# Fitting a nanobody to a mixed hydrophobic and charged site on a monooxygenase

This site on an antibiotic biosynthesis monooxygenase from Pseudomonadota posed two chemical problems at once. Its helices and strands presented mostly aliphatic and aromatic side chains, while a neighboring loop carried a glutamate and an arginine side by side. Covering nonpolar surface is generally favorable, but taking water away from a charge is costly unless a partner replaces it. All structures and binding effects described here were computed, and none was measured.

Target sequence: MLYMVFSGTIKDGKTEEFYRDIAAVSQKLTLQHDKAVVYQWHRDEENENRFFLNEQWESVEDLHAHFETLYKAFGPAKPTERLPSKILDYLDEARVNFYQTVG

Starting nanobody: QVQLVESGGGLVQAGGSLRLSCAASGLSAVVYDLAWFRRAPGKEREFVAAIFDIRGSTYYADSVKGRFTISRDHAKNTVSLQMNSLRPEDTAVYYCAAKIFSSLRIETDEDKYKYWGQGTRVTVSA

Structure prediction before any mutation:
Amino acid sequence: MLYMVFSGTIKDGKTEEFYRDIAAVSQKLTLQHDKAVVYQWHRDEENENRFFLNEQWESVEDLHAHFETLYKAFGPAKPTERLPSKILDYLDEARVNFYQTVG
Amino acid sequence: QVQLVESGGGLVQAGGSLRLSCAASGLSAVVYDLAWFRRAPGKEREFVAAIFDIRGSTYYADSVKGRFTISRDHAKNTVSLQMNSLRPEDTAVYYCAAKIFSSLRIETDEDKYKYWGQGTRVTVSA
């Protein structure tokens, strides 16, 4: 079981577009086509430019298939990058973190 | 616990080839990026090549592009470095390194890699 969070800061003036064209679209496609256990975008209550995506996957293979879904929907990543340029071009910074359950 | 063990080092003539292997064990169920670094005598450790876990995308230092190929075998939990057209300047101890992927770009800074092997020595004679 993979427990991961994708988080970042959306460029000024791009928040509505990002949530509409990236977050909502990816949410729908992922729940329709991928084997996500949890896949839910969240926005910060006080800073609209901050987000996190809570993800849970049963296997690395399911996560690999999910990246293919993203490339089909949003186009290619640069060779040295993991996510489609269309997604990353909205962001000032972003990161992925993996977690272990406690207790 | 994560352990990385390099093998395949040795003495080779300039223009020759050598294949290094790195066996990984103790990796958790998370995603790891793998890289090779090297330290030449009297020099600081430098980046050689990296491979992403998910895409298998590769990135090479300029000094080795076109000559070295990094590859990964998920079934054997190994990463390999095929070194062709070797030069005396390639003489170094080669290190396998791993990090949990947490950045969205290939990482070339050794300080970002958490797990390291003990190294394997490659000597390229003129």

Residues are numbered sequentially along each chain, with no antibody numbering scheme. In the starting model, CDR1 lay against target V60 and F98, CDR2 met the helix bearing target L63, H64 and F67, and CDR3 reached target F6, A94 and V96. All three also touched the target loop around E81 and R82. Each trial was made on, and compared with, the best design so far, called the template.

## Trial 1: D33G/I54R/R55S

The D33G/I54R/R55S variant ranked far worse than the starting design. Binder D33 had formed a salt bridge with target R82, binder I54 had rested on target L63, H64 and F67, and binder R55 had touched target Y71 while hydrogen bonding to the backbone of target K78 and E81. The variant could not be placed reliably, so its contacts were unknown and no single mutation could be blamed.

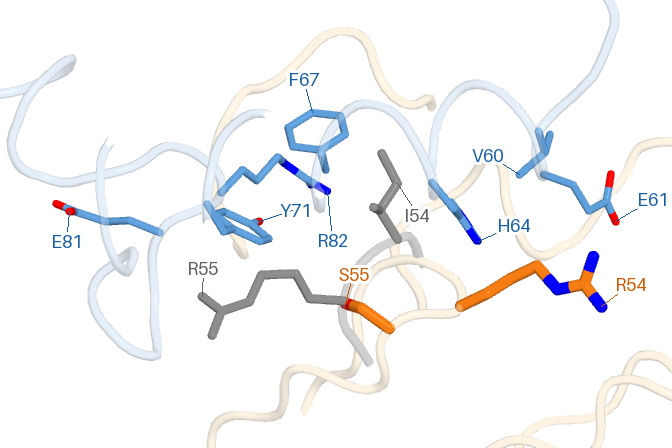
I54R and R55S laid onto the earlier design's pose, with old side chains gray, new ones orange and target residues, including H64, F67 and Y71, blue. Each close-up shows one of several predicted models, with close polar atoms joined by dashes; the discussion ignores those that don't recur across predictions.

## Trial 2: L104F

With L104F, predicted affinity rose sharply, and the variant became the template. The CDR3 leucine had sat among target F6, L83 and A94. Phenylalanine kept those contacts and the main-chain hydrogen bond with target R82, and also reached target F67, L88 and V96. The larger ring probably filled a hydrophobic pocket that leucine had left partly empty.

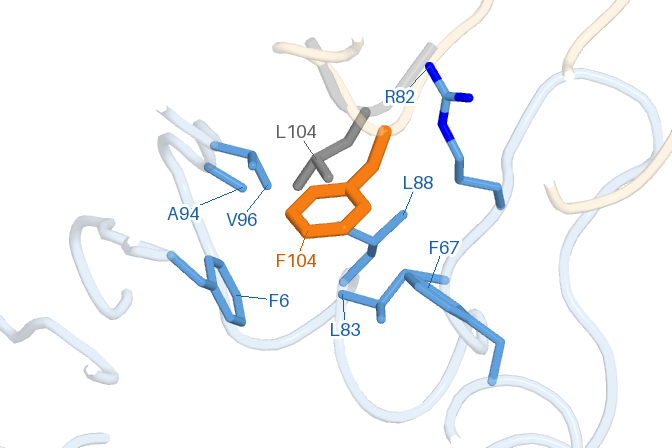
L104F among target F6, F67, L83, L88, A94 and V96.

## Trial 3: V30T

V30T ranked worse. In CDR1, valine had leaned on target L2 and F98, whereas threonine only grazed them and target V60. Binder F104 also lost contact with target F67. Threonine has nearly the shape of valine, so the likely cost was putting a hydroxyl in place of a methyl beside nonpolar surface.

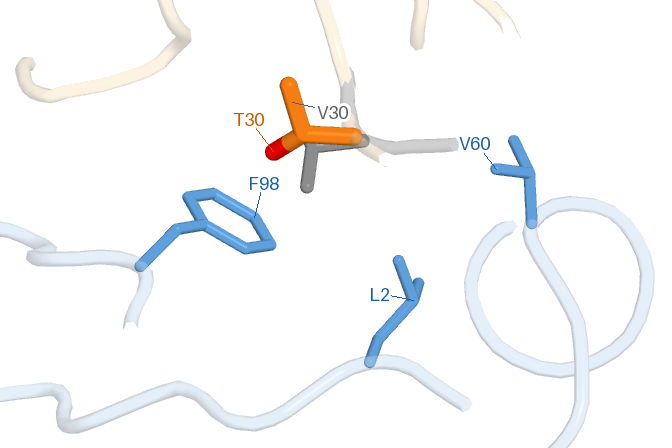
V30T beside target L2, V60 and F98.

## Trial 4: V31P

The V31P variant was predicted to bind more tightly and was carried forward. Proline met target V60 and F98 just as valine had, so its own contacts did not explain the gain. CDR2 shifted, however: binder D53 gained a hydrogen bond to target H64, binder I54 exchanged target H64 for R82, and binder F52 left target T80 and E81. Proline restricts the backbone and may have favored a useful CDR1 conformation.

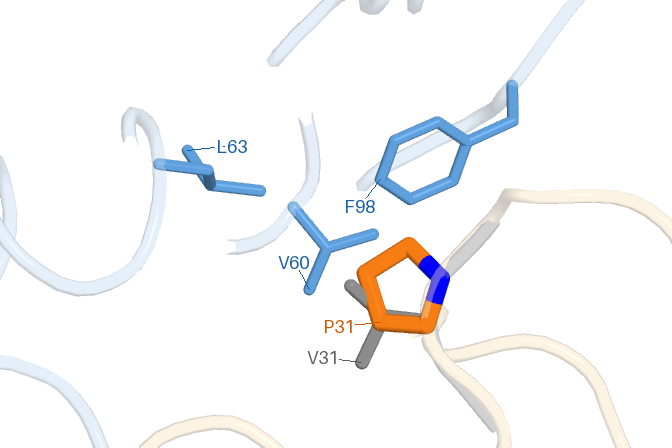
V31P with target V60, L63 and F98.

## Trial 5: S102L

Predicted affinity fell steeply with S102L. The CDR3 serine had made a main-chain hydrogen bond with the strand at target V96. Leucine lost it and only brushed target R95, V96 and N97, while binder F104 parted from target F67. The bulkier side chain may have kept CDR3 from settling against the strand.

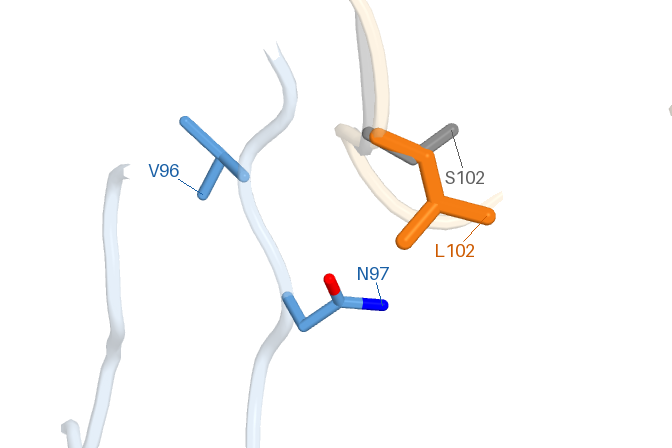
S102L next to target V96 and N97.

## Trial 6: I106V

I106V left the ranking about the same, and the template kept isoleucine. Both residues lay against target T80 and shared a backbone hydrogen bond with it. The extra carbon of isoleucine apparently added little at this CDR3 position.

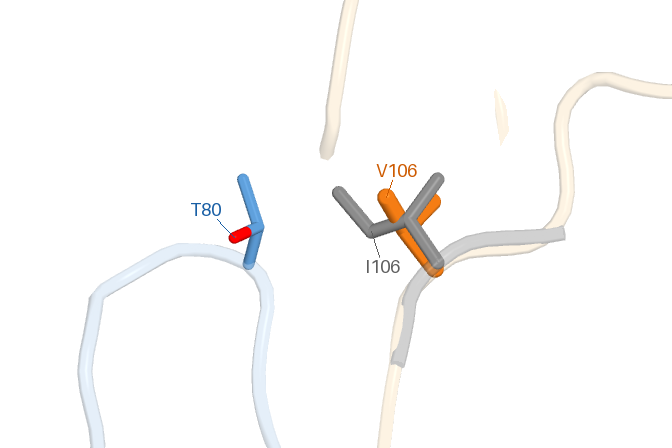
I106V beside target T80.

## Trial 7: I100L

I100L ranked far worse. Isoleucine in CDR3 had rested on target F98, but leucine found no lasting contact, and the hydrogen bond from binder D53 to target H64 disappeared. The two side chains are isomers, which suggested that the position of the branch mattered beyond hydrophobicity alone.

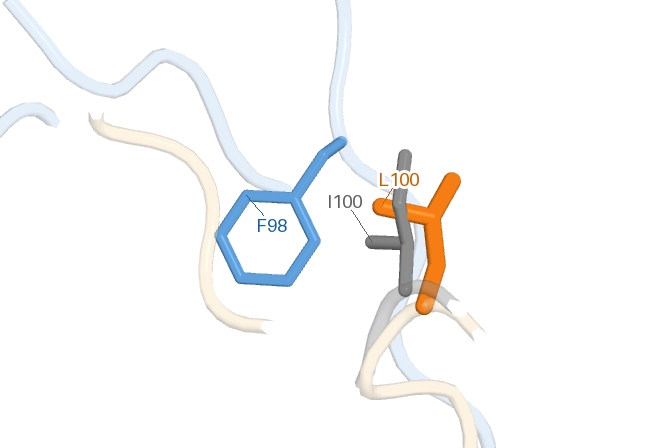
I100L near target F98.

## Trial 8: D109S

D109S made no appreciable difference to predicted affinity and was not kept. Neither aspartate nor serine at this CDR3 position engaged the target consistently, so the lost charge presumably had little role at the interface.

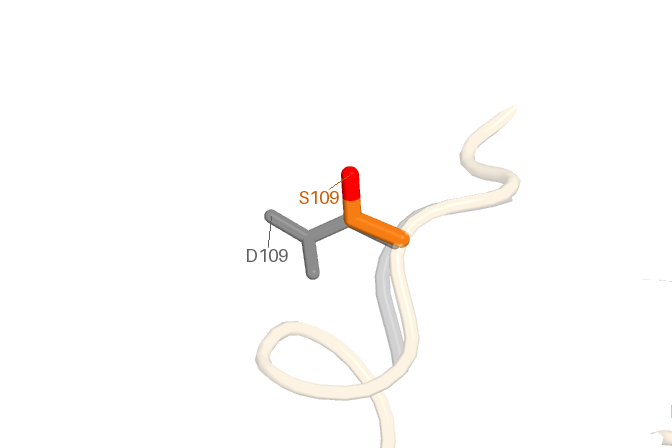
D109S, with no target residue near enough to draw.

## Trial 9: D33T/Y59D/S103D

The D33T/Y59D/S103D variant was predicted to bind much more weakly. Binder T33 lost the salt bridge to target R82, while binder D59 still touched target T80. Binder D103 formed a salt bridge with target R95 in place of the serine's backbone hydrogen bond to target R82. Loosening the hold on that target R82 was a plausible cause, although the three mutations were not separated.

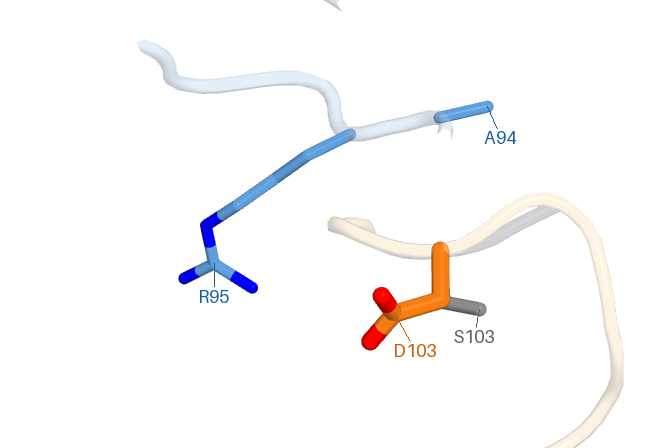
S103D with target A94 and R95.

## Trial 10: V30F/F101Y/F104V

Together, V30F/F101Y/F104V lowered predicted affinity greatly. Binder F30 added contact with target L2, and binder Y101 traded target F67 for L63. Binder V104 kept its backbone hydrogen bond, but its side chain reached only target L88 and A94. An underfilled pocket would agree with trial 2, though the other mutations may have contributed.

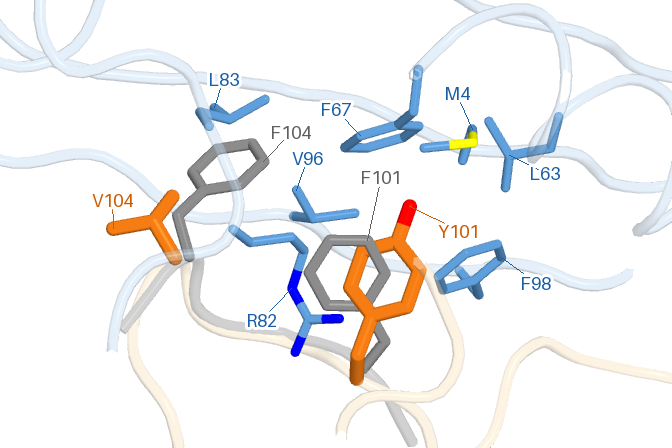
F104V and F101Y among target L63, F67, R82, L83, V96 and F98.

## Trial 11: F101E/S102E/R105Y

F101E/S102E/R105Y ranked far below the template. Binder E101 gained a salt bridge with target R82 but gave up the phenylalanine's contacts with target F67, V96 and F98. Binder E102 retained the backbone bond to target V96. Binder Y105 lay against target E81 and L88, without the arginine's salt bridge to the former. The new charge pair seemingly could not repay these combined losses.

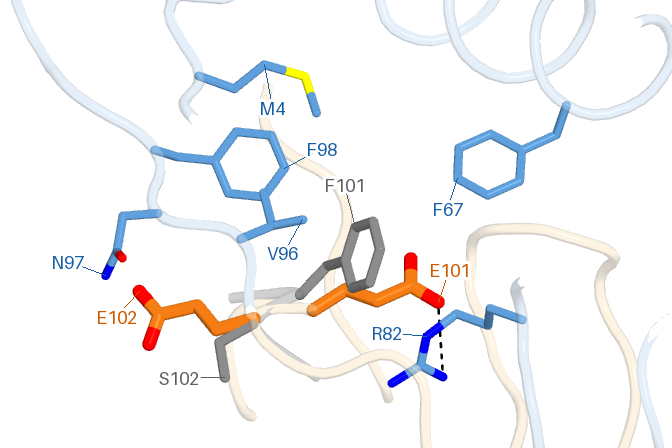
F101E and S102E with target F67, R82, V96 and F98.

## Trial 12: I54N/F104I/R105Y

A large fall in predicted affinity followed I54N/F104I/R105Y. Binder N54 hydrogen bonded to target Y71 but left target L63. Binder I104 stayed in the pocket without reaching target F67 or V96, and binder Y105 again lacked the salt bridge to target E81. Binder R55 also lost its bonds to the target backbone. Any of these changes could have contributed.

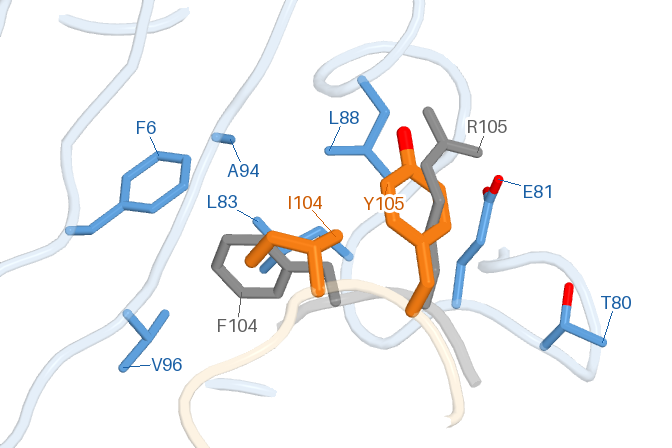
F104I and R105Y with target F6, E81, L83, L88 and V96.

## Trial 13: D53E

D53E ranked level with the template and was not adopted. The CDR2 aspartate had hydrogen bonded to target H64 and, through its backbone, to target R82. Glutamate instead lay against target V60 and bonded to target H64 through its own backbone, apparently an even exchange.

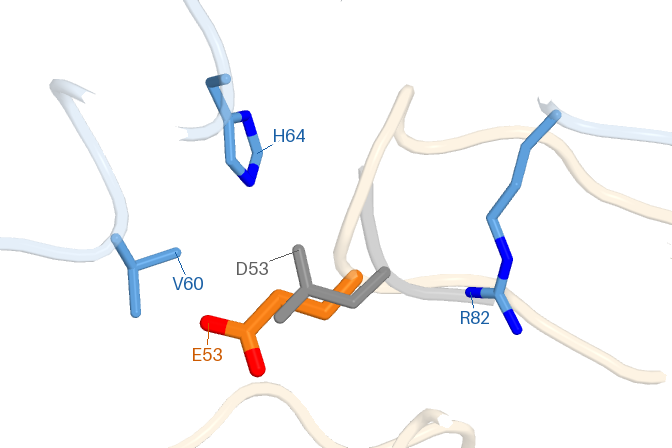
D53E near target V60, H64 and R82.

## Trial 14: D33P

D33P ranked far worse. It removed the CDR1 carboxylate that had paired with target R82, and the modelled complex had no dependable arrangement. This single mutation showed that binder position 33 was sensitive by itself. Loss of the salt bridge would also fit the glycine and threonine variants, although proline may have distorted the backbone as well.

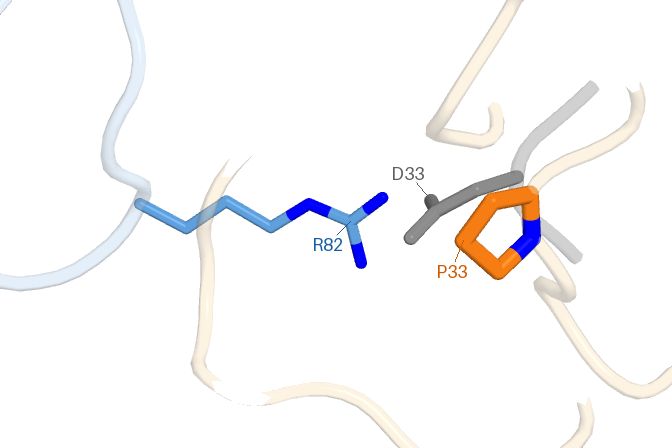
D33P with target R82.

## Trial 15: D53E/R55V/I100D

Much weaker binding was predicted for D53E/R55V/I100D. Binder E53 only skimmed target R82. Binder V55 met target F67 and R82, without the arginine's bonds to the target backbone, and binder D100 lost target F98. Since D53E alone had been neutral and I100L costly, binder position 100 was a reasonable suspect, but R55V could not be cleared.

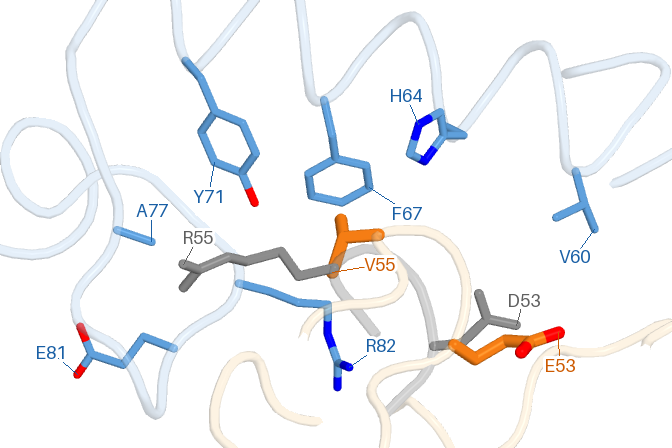
R55V and D53E among target H64, F67, Y71 and R82.

## Trial 16: F52E

Predicted affinity hardly moved with F52E, so phenylalanine stayed. Its ring in CDR2 had lain against target R82, and glutamate kept that contact while adding a salt bridge. The cost of desolvating a carboxylate may have cancelled the benefit, particularly as binder D33 already paired with that arginine.

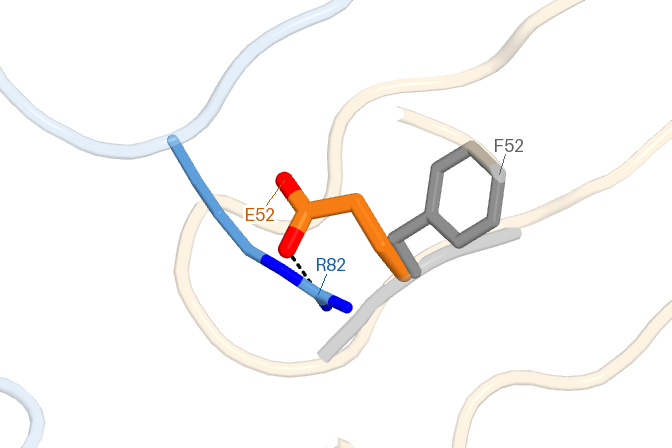
F52E beside target R82.

## Trial 17: D33E/R55T/I106V

D33E/R55T/I106V ranked better and became the template. Binder E33 preserved the salt bridge to target R82 with a longer side chain. Binder T55 settled on target H64 and F67, giving up target Y71, A77 and the bonds to the target backbone. Binder V106 added contact with target R82.

Nearby, binder F52 reached target F67, and the backbone of binder I54 bonded to target H64. A closer fit of CDR2 to the helix may have explained the gain. I106V alone had been neutral, and no single mutation could be given the credit.

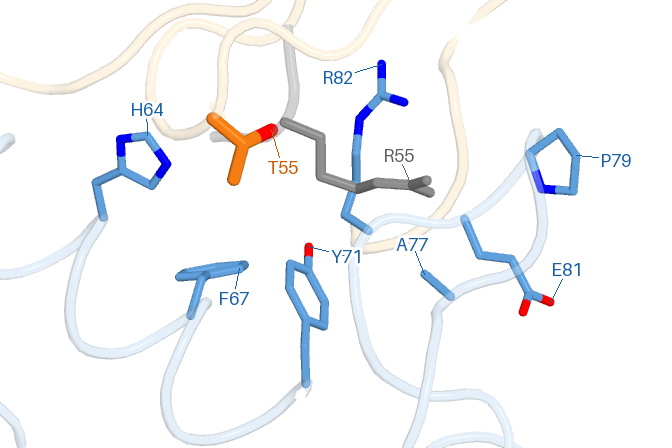
R55T with target H64, F67, Y71, A77 and E81.

## Trial 18: S102I

The S102I variant was predicted to bind more weakly. Isoleucine kept the serine's main-chain hydrogen bond with target V96, so the contacts offered no explanation. Taken with the leucine and glutamate variants, the result suggested that a small side chain suited this position.

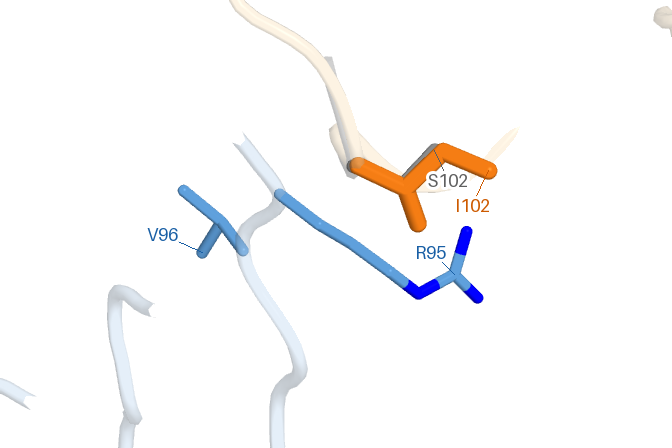
S102I next to target R95 and V96.

## Trial 19: F104K

F104K cut predicted affinity sharply. Lysine held the backbone bond with target R82, but of the ring's hydrophobic partners it retained only target L88. A flexible chain ending in a charge was probably a poor match for this nonpolar pocket.

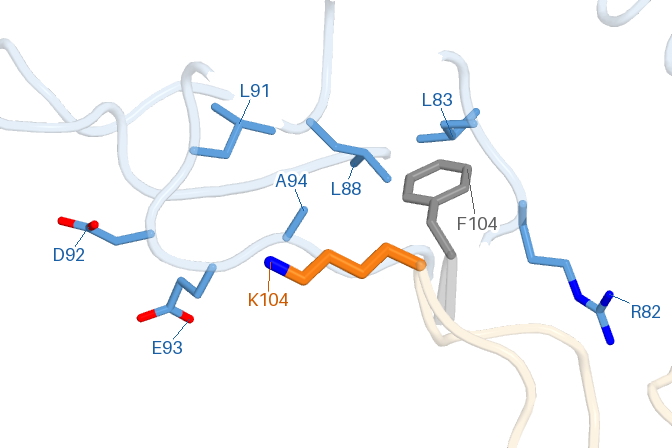
F104K among target R82, L83, L88 and A94.

## The final design

The best design was the template from trial 17, carrying V31P/D33E/R55T/L104F/I106V. It ranked far better than the starting nanobody, and its interface was predicted with confidence.

Final sequence: QVQLVESGGGLVQAGGSLRLSCAASGLSAVPYELAWFRRAPGKEREFVAAIFDITGSTYYADSVKGRFTISRDHAKNTVSLQMNSLRPEDTAVYYCAAKIFSSFRVETDEDKYKYWGQGTRVTVSA

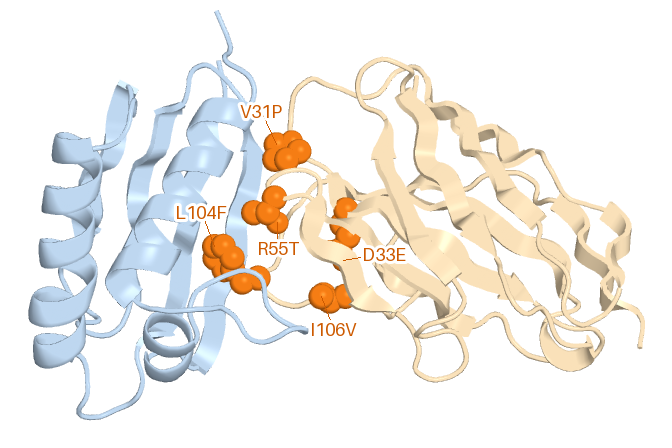
The whole final complex, with the target pale blue, the binder pale orange and side chains that differ from the start as orange spheres.

## What this target wants from a binder

The predictions favored a hydrophobic CDR3 anchored by phenylalanine at binder position 104, in the pocket lined by target F6, F67, L83, L88, A94 and V96. Beside it, binder F101 covered target F67, V96 and F98, and binder V30, P31 and I100 gathered around target F98. Serine was preferred at binder position 102, where the backbone paired with the target strand.

At the charged loop, the favored designs kept an acid at binder position 33 for target R82. They also kept binder R105 opposite target E81, though it was changed only in combination. Against the helix, the best model placed binder I54 and T55, again without a separate test of either. Binder positions 52, 53, 106 and 109 tolerated the single mutations tried.

The predictions argued against removing the acid at binder position 33, shrinking or charging 104, enlarging 102, making 30 polar or altering the branching at 100. No variant that added a salt bridge ranked better, so the computed preference was to keep the existing charge pairs and fit the nonpolar surface closely.